Designing a minibinder for an AbiEii/AbiGii family nucleotidyl transferase

The target is a nucleotidyl transferase of the AbiEii/AbiGii toxin family, from Gammaproteobacteria.

Target sequence: MQKFDIKEWVNQNSEHRPFRQAVHTILTAIAGTPSLQTAMIMKGGVLLALSYRSPRYTSDIDFSTATKRPDFDLDDFQRKLEASLIDAVENLGYGLDCRIQRCKMKPSHDEATTPTLQISIGYAYKDQHNAYKRLLASRAITVISLDYSLNEPVEEIDIFELEGGNIIHTYSLVEMVAEKFRALLQQEVRKRARRQDIYDLHYVLSDHPLRDDSDTKARILKRLIEKSRIRDLSVHSDSMSNPEIRNRTALEYSKMAPEIEGDLPPFDEVYAMVEAFYRSLPWEKV

Starting binder sequence: SFYEELFEQIKKRFKLSPEEKIQIQVLRKLAGDPKAFAKSLRHMLEESPRFKRLYEEMRRRRR

Computed backbone of the complex, before any changes:
């Protein structure tokens, strides 16, 4: 799969351009601060859009870090990101300002095994005076939701390149596929996230040159088992045959059609392809 | 190459954190982008005085 150049992605779609300019600004801010750049590993829909050219629209940006909750200094993180956003706004010259509106750790207590920092980053063009004043007052009209998952170690990463030798760490194919299988198999009643996962797995695996690579498949299975063990989830070669998992995944699948540029493939074909791949992992070696 | 030797010496002399293992993985992936490689290397060395000392020792010895 051929990755986007970030400017190509921004310019590709005029309807989504303000959002995409804000994403570019946020990524530039992260890449410009060494402690942020090294700790923050991008995943989710923006990764799929940028590195896999996914036609599924997204409104969130997601990161993970191995940093544990007791070692995470929220005030220091917020200060660094705020300063970096100011620099990125000036460097990119879009005339679009980006400001943190709110940061909240969920759950608020330190006993959680997988805490998530939820950040709202507002954005507005400086020449849109009402929107800009609201942005500066932390009451922005438009925001990007940024979810930053703590205590989420990864064993391998990929890279997305920005201008000037700046980079963003991203989930590799292996990490992303393993995480989406884990989420699919651990289903709670959160229907929208699960139906998007089956679509994303099908999209990424359909023509990927490493799909049939035995080393890649072994690494996917290894990561799936470890991610599942952390969450007390047992996984088996026939886990996707479970009717409850299939039925929950199918729930409201057709409602994704407005989120896709182009056609939404039929659920039965999508699920069958992804299940065949899942079964083909080297389960006998675990 | 000099950098692959550096990475092997880092692995040999030090117990690496998961984050440090990722940093080395990143540097290997940037072999085709000298500007990004140089920035990532500088960041690693600034964060890790023990790696910086080894780097400087190996640079001096190469001459």
């Amino acid at each position: 799969m051929q990755k986007f150049d970030i400017k190509e992605w921004v310019n590709q779609n005029s309807e989504h351009r303000p959002f995409r300019q804000a994403v570019h600004t946020i990524l530039t801010a992260i890449a410009g601060t060494p402690s942020l750049q090294t700790a923050m590993i991008m995943k989710g829909g923006v990764l799929l859009a940028l590195s896999y050219r996914s036609p599924r629209y997204t409104s969130d940006i997601d990161f993970s870090t191995a940093t544990k909750r007791p070692d995470f200094d929220l005030d220091d993180f917020q200060r660094k990101l705020e300063a970096s956003l100011i620099d990125a706004v000036e460097n990119l010259g879009y005339g679009l300002d980006c400001r943190i509106q709110r940061c909240k750790m969920k759950p608020s207590h330190d006993e959680a095994t997988t805490p998530t920092l939820q950040i709202s980053i507002g954005y507005a063009y400086k020449d849109q005076h009402n929107a800009y004043k609201r942005l500066l007052a932390s009451r922005a009209i438009t925001v990007i939701s940024l979810d930053y998952s703590l205590n989420e170690p990864v064993e391998e990463i990929d890279i997305f390149e920005l201008e000037g030798g700046n980079i963003i760490h991203t989930y590799s194919l292996v990490e992303m596929v393993a995480e989406k299988f884990r989420a699919l198999l651990q289903q709670e009643v959160r229907k929208r996230a699960r139906r998007q996962d089956i679509y994303d797995l099908h999209y990424v695996l359909s023509d990927h040159p490493l799909r049939d690579d035995s080393d890649t498949k072994a690494r996917i299975l290894k990561r799936l088992i470890e991610k599942s063990r952390i969450r007390d989830l047992s996984v088996h070669s026939d886990s996707m045959s479970n009717p409850e998992i299939r039925n929950r995944t199918a729930l409201e699948y057709s409602k994704m059609a407005p989120e896709i540029e182009g056609d939404l493939p039929p659920f039965d074909e999508v699920y069958a392809m992804v299940e065949a791949f899942y079964r083909s992992l080297p389960w006998e070696k675990v | 190459s000099f950098y692959e030797e550096l990475f092997e010496q880092i692995k040999k002399r030090f117990k690496l954190s998961p984050e440090e293992k990722i940093q080395i993985q990143v540097l290997r992936k940037l072999a085709g982008d000298p500007k990004a490689f140089a920035k990532s290397l500088r960041h690693m060395l600034e964060e890790s005085p023990r790696f910086k000392r080894l780097y400087e020792e190996m640079r001096r010895r190469r001459r």

All structures and effects on binding described here are computer predictions, with no measurements behind them.

1. Is binding to the target diminished in the D33Q/S40D variant? Prediction: Yes, diminished. Binder D33 sits in a loop near the like-charged target E161, while binder S40, in helix 3, grazes target I167. Glutamine should ease the repulsion, but aspartate brings a charge next to a hydrophobic side chain, which may cost more. The variant has no reliable modelled pose, and the two effects cannot be separated. The starting design remains the parent.

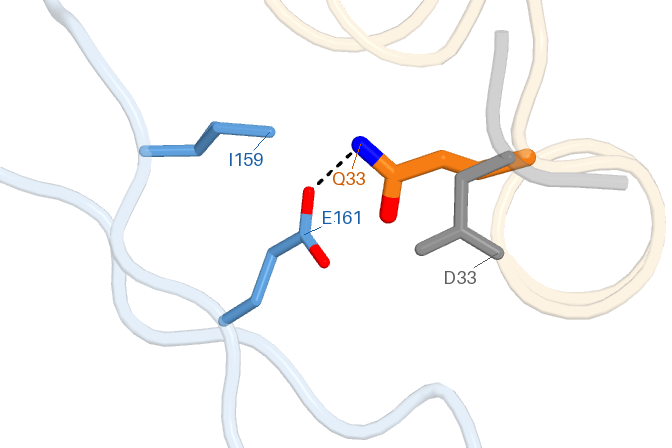
D33Q near target I159 and E161, with the old side chain in gray, the new one in orange and target residues in blue. Only one of the repeated predictions is pictured each time, with dashes for its possible hydrogen bonds; the discussion ignores those that don't recur across predictions.

2. Is Q25T/K29M something I'd regret ordering, binding-wise? Prediction: Probably; binding gets much worse. In helix 2 of the parent, Q25 hydrogen-bonds to the backbone of target E155 and I157, and K29 rests against target I159. Threonine is shorter than glutamine and less suited to a helix, while methionine keeps much of lysine's reach without its charge. Either change could be responsible, and the variant's placement is too uncertain to tell. Both are dropped.

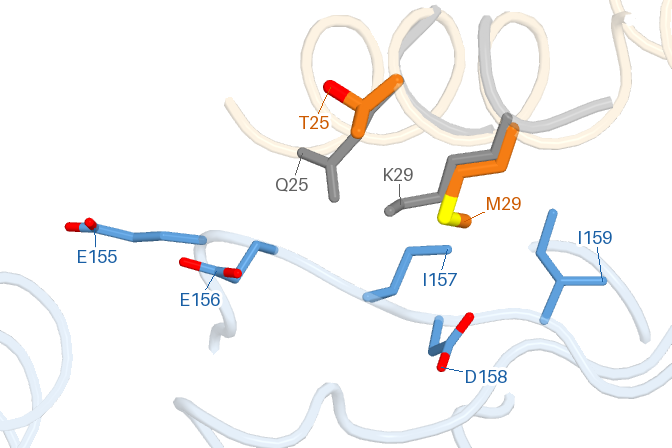
Q25T/K29M laid onto the parent's pose, beside target residues E155 through I159.

3. Does K39H improve complementarity at the interface with the target? Prediction: No, binding worsens. From binder helix 3, K39 lies against target G165 and hydrogen-bonds to target N166. Histidine is shorter, stiffer and mostly uncharged, so it may be unable to serve both contacts, although no dependable pose shows this. The parent keeps its lysine.

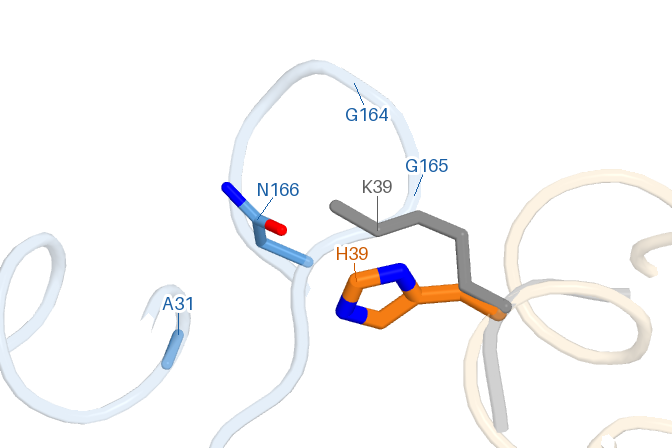
K39H with target A31, G164, G165 and N166.

4. Is binding to the target diminished in the Q23E variant? Prediction: No, it is about the same. Binder Q23, in helix 2, only brushes target T38, and glutamate makes no persistent contact with the target. In this parent the position seems to contribute little, which would explain why a negative charge of similar shape is tolerated. With nothing gained, Q23 stays.

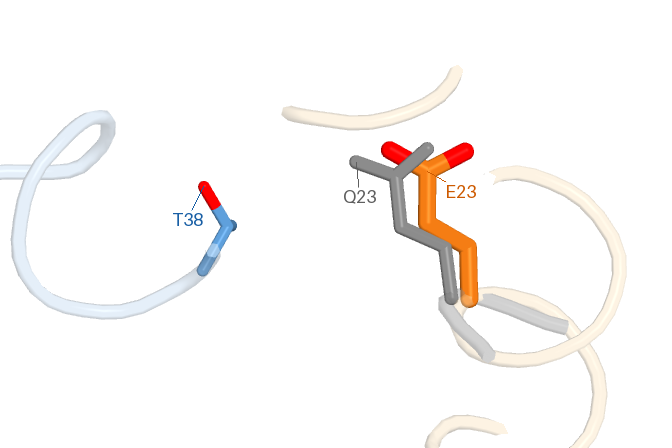
Q23E beside target T38.

5. Is K35R/A36S something I'd regret ordering, binding-wise? Prediction: Probably; binding gets worse. These binder residues in helix 3 meet a target loop, K35 against G164 and G165, and A36 against G165. Glycines let a partner come very close to the backbone, so a bulkier charged tip or an added hydroxyl might fit poorly. Without a trustworthy pose or separate variants, that remains conjecture. Neither change is kept.

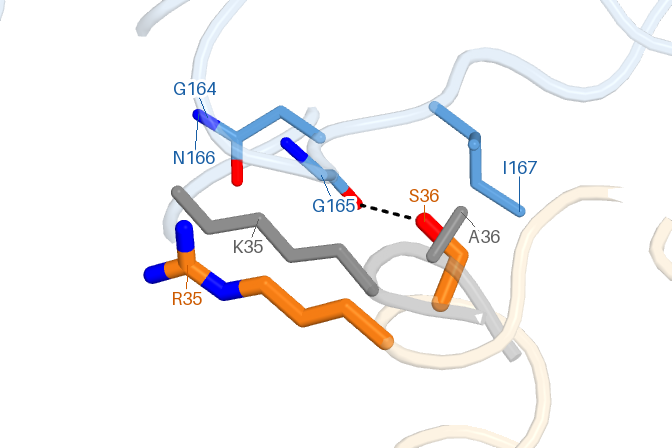
K35R/A36S with target G164, G165, N166 and I167.

6. Does L30Q improve complementarity at the interface with the target? Prediction: No, binding worsens sharply. Binder L30, in helix 2, nestles against I159 and I167, two strand residues that form a hydrophobic patch on the target. The variant cannot be placed with confidence, but a polar amide would plausibly give up hydrogen bonds to water here and find little to replace them. Leucine is retained.

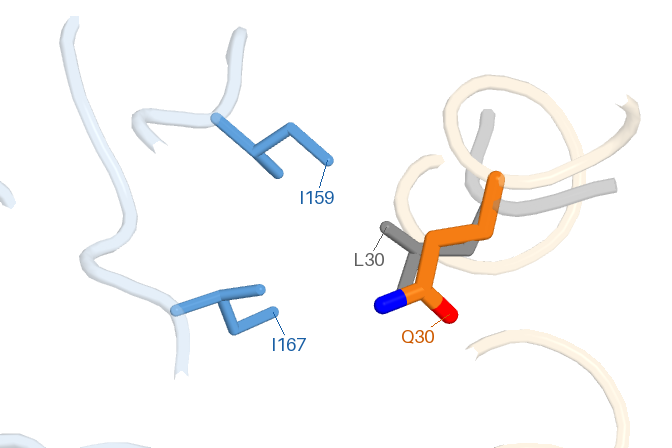
L30Q next to target I159 and I167.

7. Is binding to the target diminished in the E19K/K29E variant? Prediction: Yes, greatly diminished. Both changes reverse a charge on binder helix 2, where E19 skims target A66 and T67 and K29 leans on target I159. A glutamate at binder position 29 could be repelled by the acidic stretch around target D158. However, the variant's pose is unresolved, and the lysine at 19 may share the responsibility. The parent is unchanged.

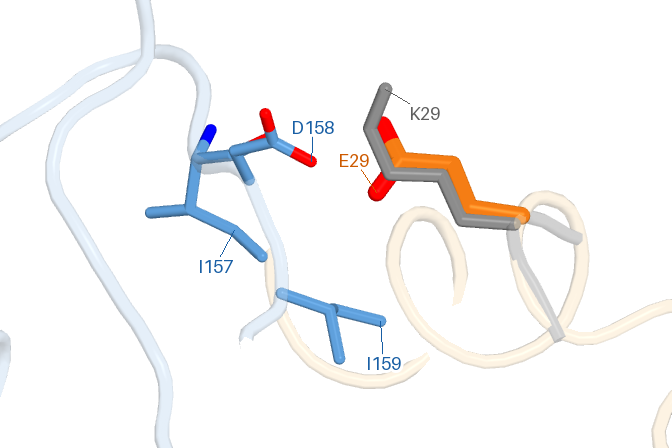
K29E laid onto the parent's pose, near target I157, D158 and I159.

8. Is E19M something I'd regret ordering, binding-wise? Prediction: No, it improves binding greatly. Where binder E19 only skirted target A66 and T67, methionine settles against target A39 and A66. A flexible, uncharged chain probably suits these small nonpolar residues better than a carboxylate does. Binder helix 3 also gains contacts: H43 packs against and hydrogen-bonds to target Q37, and E47 meets target P34. E19M becomes the parent.

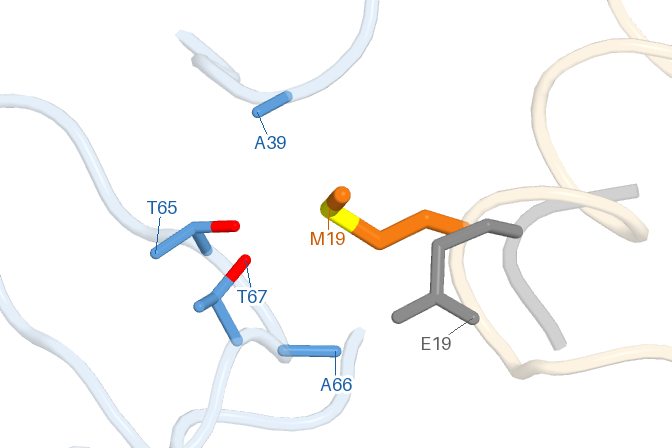
E19M with target A39, T65, A66 and T67.

9. Does Q23K improve complementarity at the interface with the target? Prediction: No, binding worsens considerably. In the current parent, binder Q23 sits against target T38, whereas lysine hardly reaches that residue. Binder M19 loses target A39, and binder H43 loses both its packing and its hydrogen bond with target Q37. New contacts from binder K29 and D33 to target D158 and E161, respectively, apparently do not compensate. The longer, positive side chain seems to unsettle the fit along this target helix, so Q23 stays.

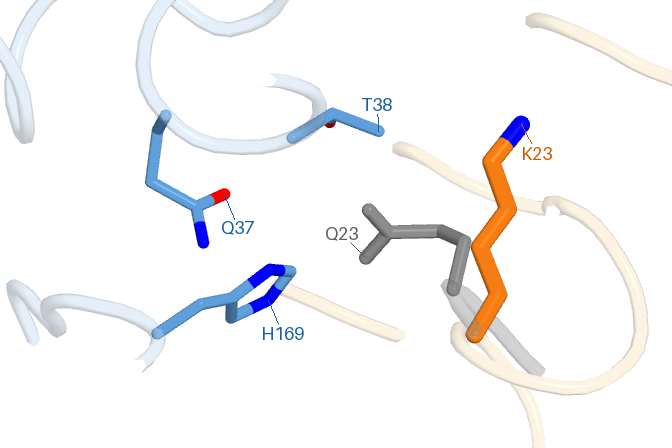
Q23K with target Q37, T38 and H169.

10. Is binding to the target diminished in the M19F variant? Prediction: Yes, diminished. Phenylalanine keeps methionine's contacts with target A39 and A66 and adds target T67, and binder K29 gains target D158. In binder helix 3, however, K39 loses its hydrogen bond to the backbone of target G164 and its packing against target G165, while H43 no longer packs against target Q37. The rigid ring may win local contact at the expense of the fit farther away. Methionine is kept.

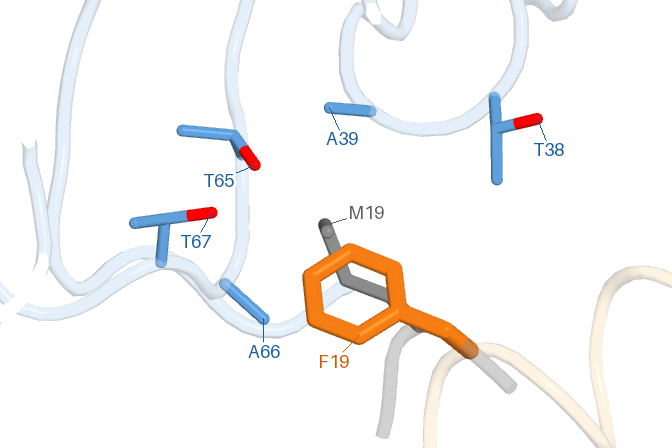
M19F with target T38, A39, T65, A66 and T67.

11. Is E47D something I'd regret ordering, binding-wise? Prediction: Probably; binding gets far worse. Binder E47 extends from helix 3 to target P34 and S35. Aspartate has the same charge but is one carbon shorter, and it holds no lasting contact. Binder H43 also loses its packing against target Q37, although binder M19 gains target T38 and binder K29 gains target D158. Charge alone seems insufficient without the reach to lie against the target helix. The change is discarded.

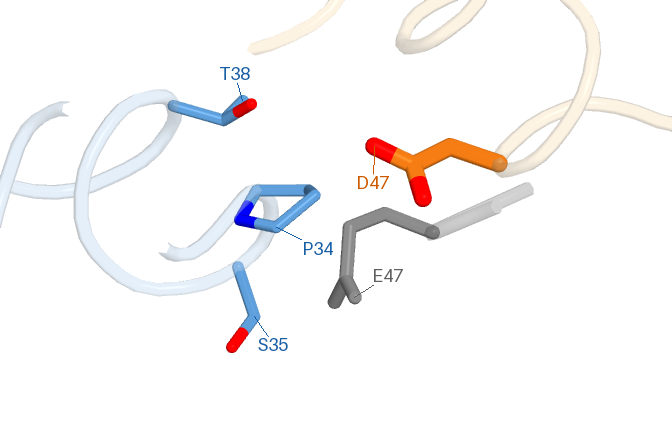
E47D near target P34, S35 and T38.

12. Does Q25I improve complementarity at the interface with the target? Prediction: Yes, binding improves. Binder Q25 packs against target I157 and hydrogen-bonds to the backbone of target E155 and I157. Isoleucine cannot form those bonds and only grazes target E155, so the contacts do not explain the gain. The bonds are evidently dispensable in the model, perhaps because water can satisfy the same groups. The new parent is E19M/Q25I.

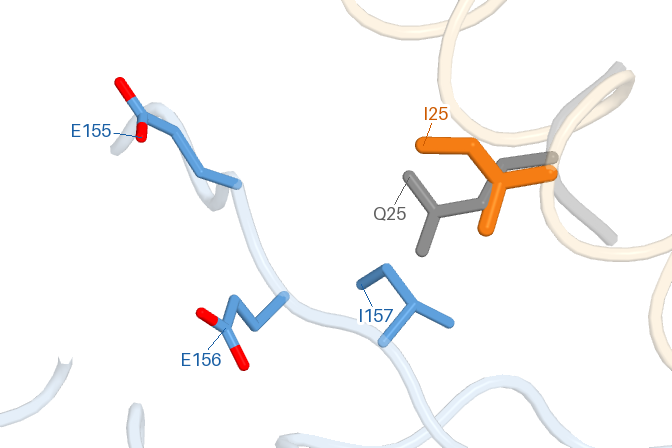
Q25I beside target E155, E156 and I157.

13. Is binding to the target diminished in the M19I variant? Prediction: Yes, severely diminished. In this parent, M19 lies against target T38 and A39. With isoleucine the binder shifts, and the residue meets target I41, I157 and H169 instead. Binder P18 trades target A66 for E155, and binder E47 gains target T38, but binder V26 loses target H169 and binder K29 loses target I159. Branching beside the backbone may keep isoleucine from fitting where methionine does. The parent stands.

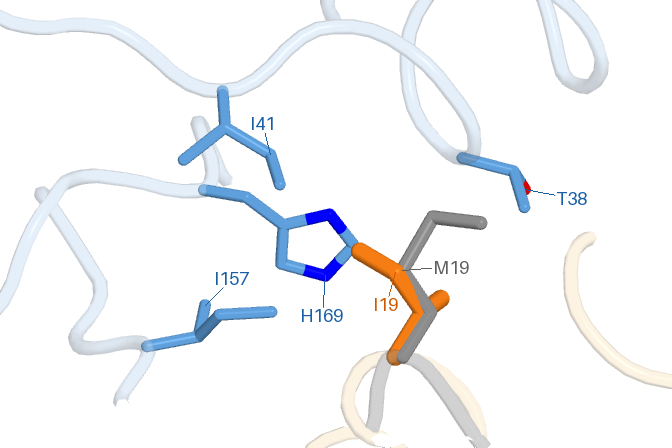
M19I with the parent binder laid onto the new pose, showing target T38, I41, I157 and H169.

14. Is K29V something I'd regret ordering, binding-wise? Prediction: Probably; binding gets much worse. Binder K29 packs against target I159, and valine offers neither its length nor its charge. No convincing pose emerges for the variant. The earlier methionine and glutamate variants, each with a second change, also removed this positive charge and fared poorly. Together they suggest that a long, positive side chain suits this hydrophobic spot flanked by acidic target residues. Lysine stays.

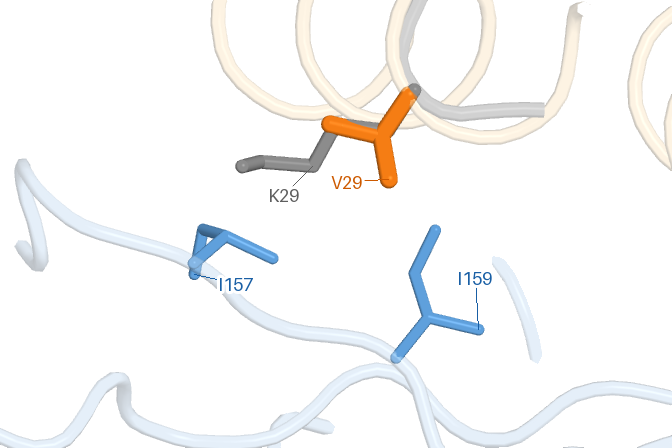
K29V laid onto the parent's pose, next to target I157 and I159.

15. Does E47Y improve complementarity at the interface with the target? Prediction: No, binding worsens markedly. Tyrosine leaves target P34 and S35, the partners of binder E47, and lies against target T38 instead. Both the shorter aspartate and this larger ring miss the original site, which suggests that glutamate's particular length and flexibility matter. E47 is retained.

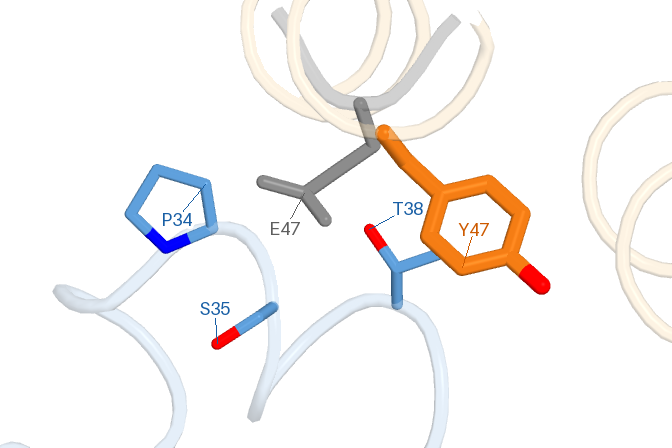
E47Y with target P34, S35 and T38.

16. Is binding to the target diminished in the M19Q/V26A variant? Prediction: No; it is enhanced. Glutamine, similar to methionine in length and flexibility, keeps the contacts with target T38 and A39. Binder V26, also in helix 2, touches target I157, I159 and H169, while alanine keeps only H169. Binder P18 gains target P153, and binder K39 loses its contacts with target G164 and G165. Alanine favors helices and might let this one seat differently, but the contacts give no clear explanation, and neither change can be credited alone. Both enter the parent.

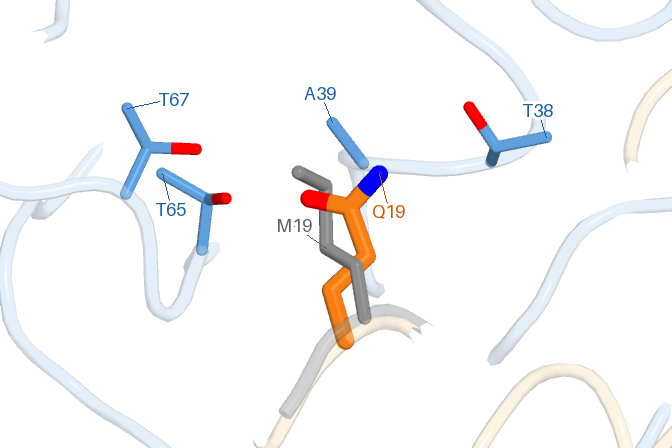
M19Q with target T38, A39, T65 and T67.

17. Is Q19L something I'd regret ordering, binding-wise? Prediction: Probably; binding gets far worse. Binder Q19 contacts target T38 and A39, but leucine keeps only A39, and binder P18 loses target P153. As with phenylalanine and isoleucine, a hydrophobic side chain is not enough. The site seems to prefer a slender, uncharged chain that can bend along the target helix. The parent keeps glutamine.

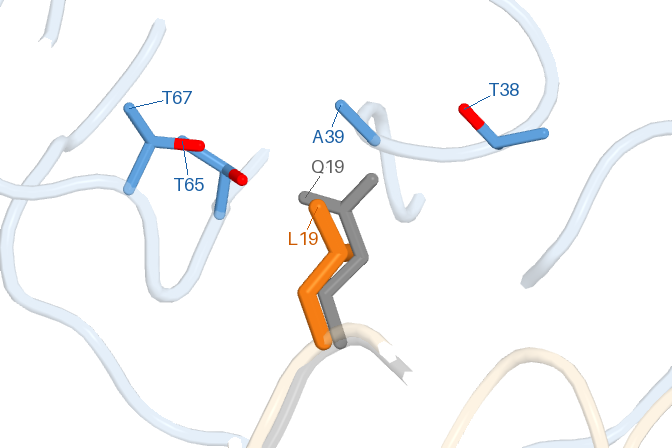
Q19L with target T38, A39, T65 and T67.

The best design overall is variant 16, which differs from the start by E19Q/Q25I/V26A. It is predicted to bind far better than the starting design, and its modelled interface is confident.

Final binder sequence: SFYEELFEQIKKRFKLSPQEKIQIIALRKLAGDPKAFAKSLRHMLEESPRFKRLYEEMRRRRR

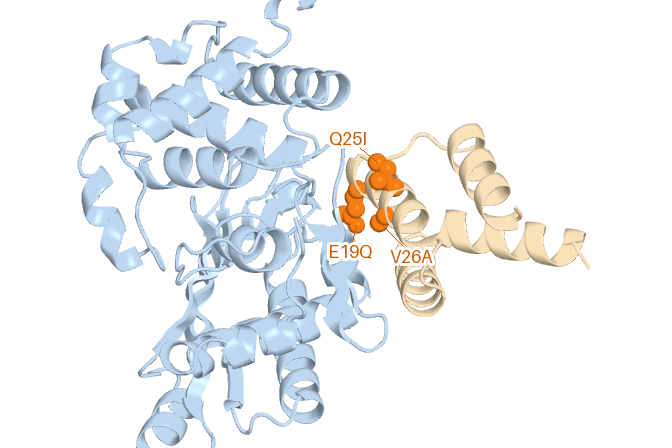
The final complex, with the target in pale blue, the binder in pale orange and the side chains that differ from the start as orange spheres.

The predictions favor a binder that covers the target's hydrophobic strand residues with helix 2. Binder I22 lies against target V154 and I157, I25 against target I157, K29 against target I157 and I159, and L30 against target I167. Position 30 appears to need a nonpolar side chain and position 29 a long, positive one. Isoleucine is preferred to glutamine at 25, despite the lost hydrogen bonds. Alanine at 26 is enough to meet target H169, though it was tested only together with glutamine at 19.

Near binder P18, which touches target P153, position 19 faces target T38 and A39. Here the predictions favor a flexible, uncharged side chain such as methionine or glutamine, and disfavor aromatic or branched hydrophobic ones. Binder Q23 also rests on target T38, and lysine is best avoided in its place.

On binder helix 3, the predictions favor keeping K35 and A36 against the target's glycine loop and K39 within hydrogen-bonding reach of target N166. Binder H43 meets target P34 and Q37, and E47 reaches target P34 and S35, where neither aspartate nor tyrosine substitutes well. The like-charge pairing of binder D33 and target E161 remains, and its removal was never tested alone. Throughout, the predictions favor side chains of suitable length and shape over added bulk or hydrophobicity for its own sake.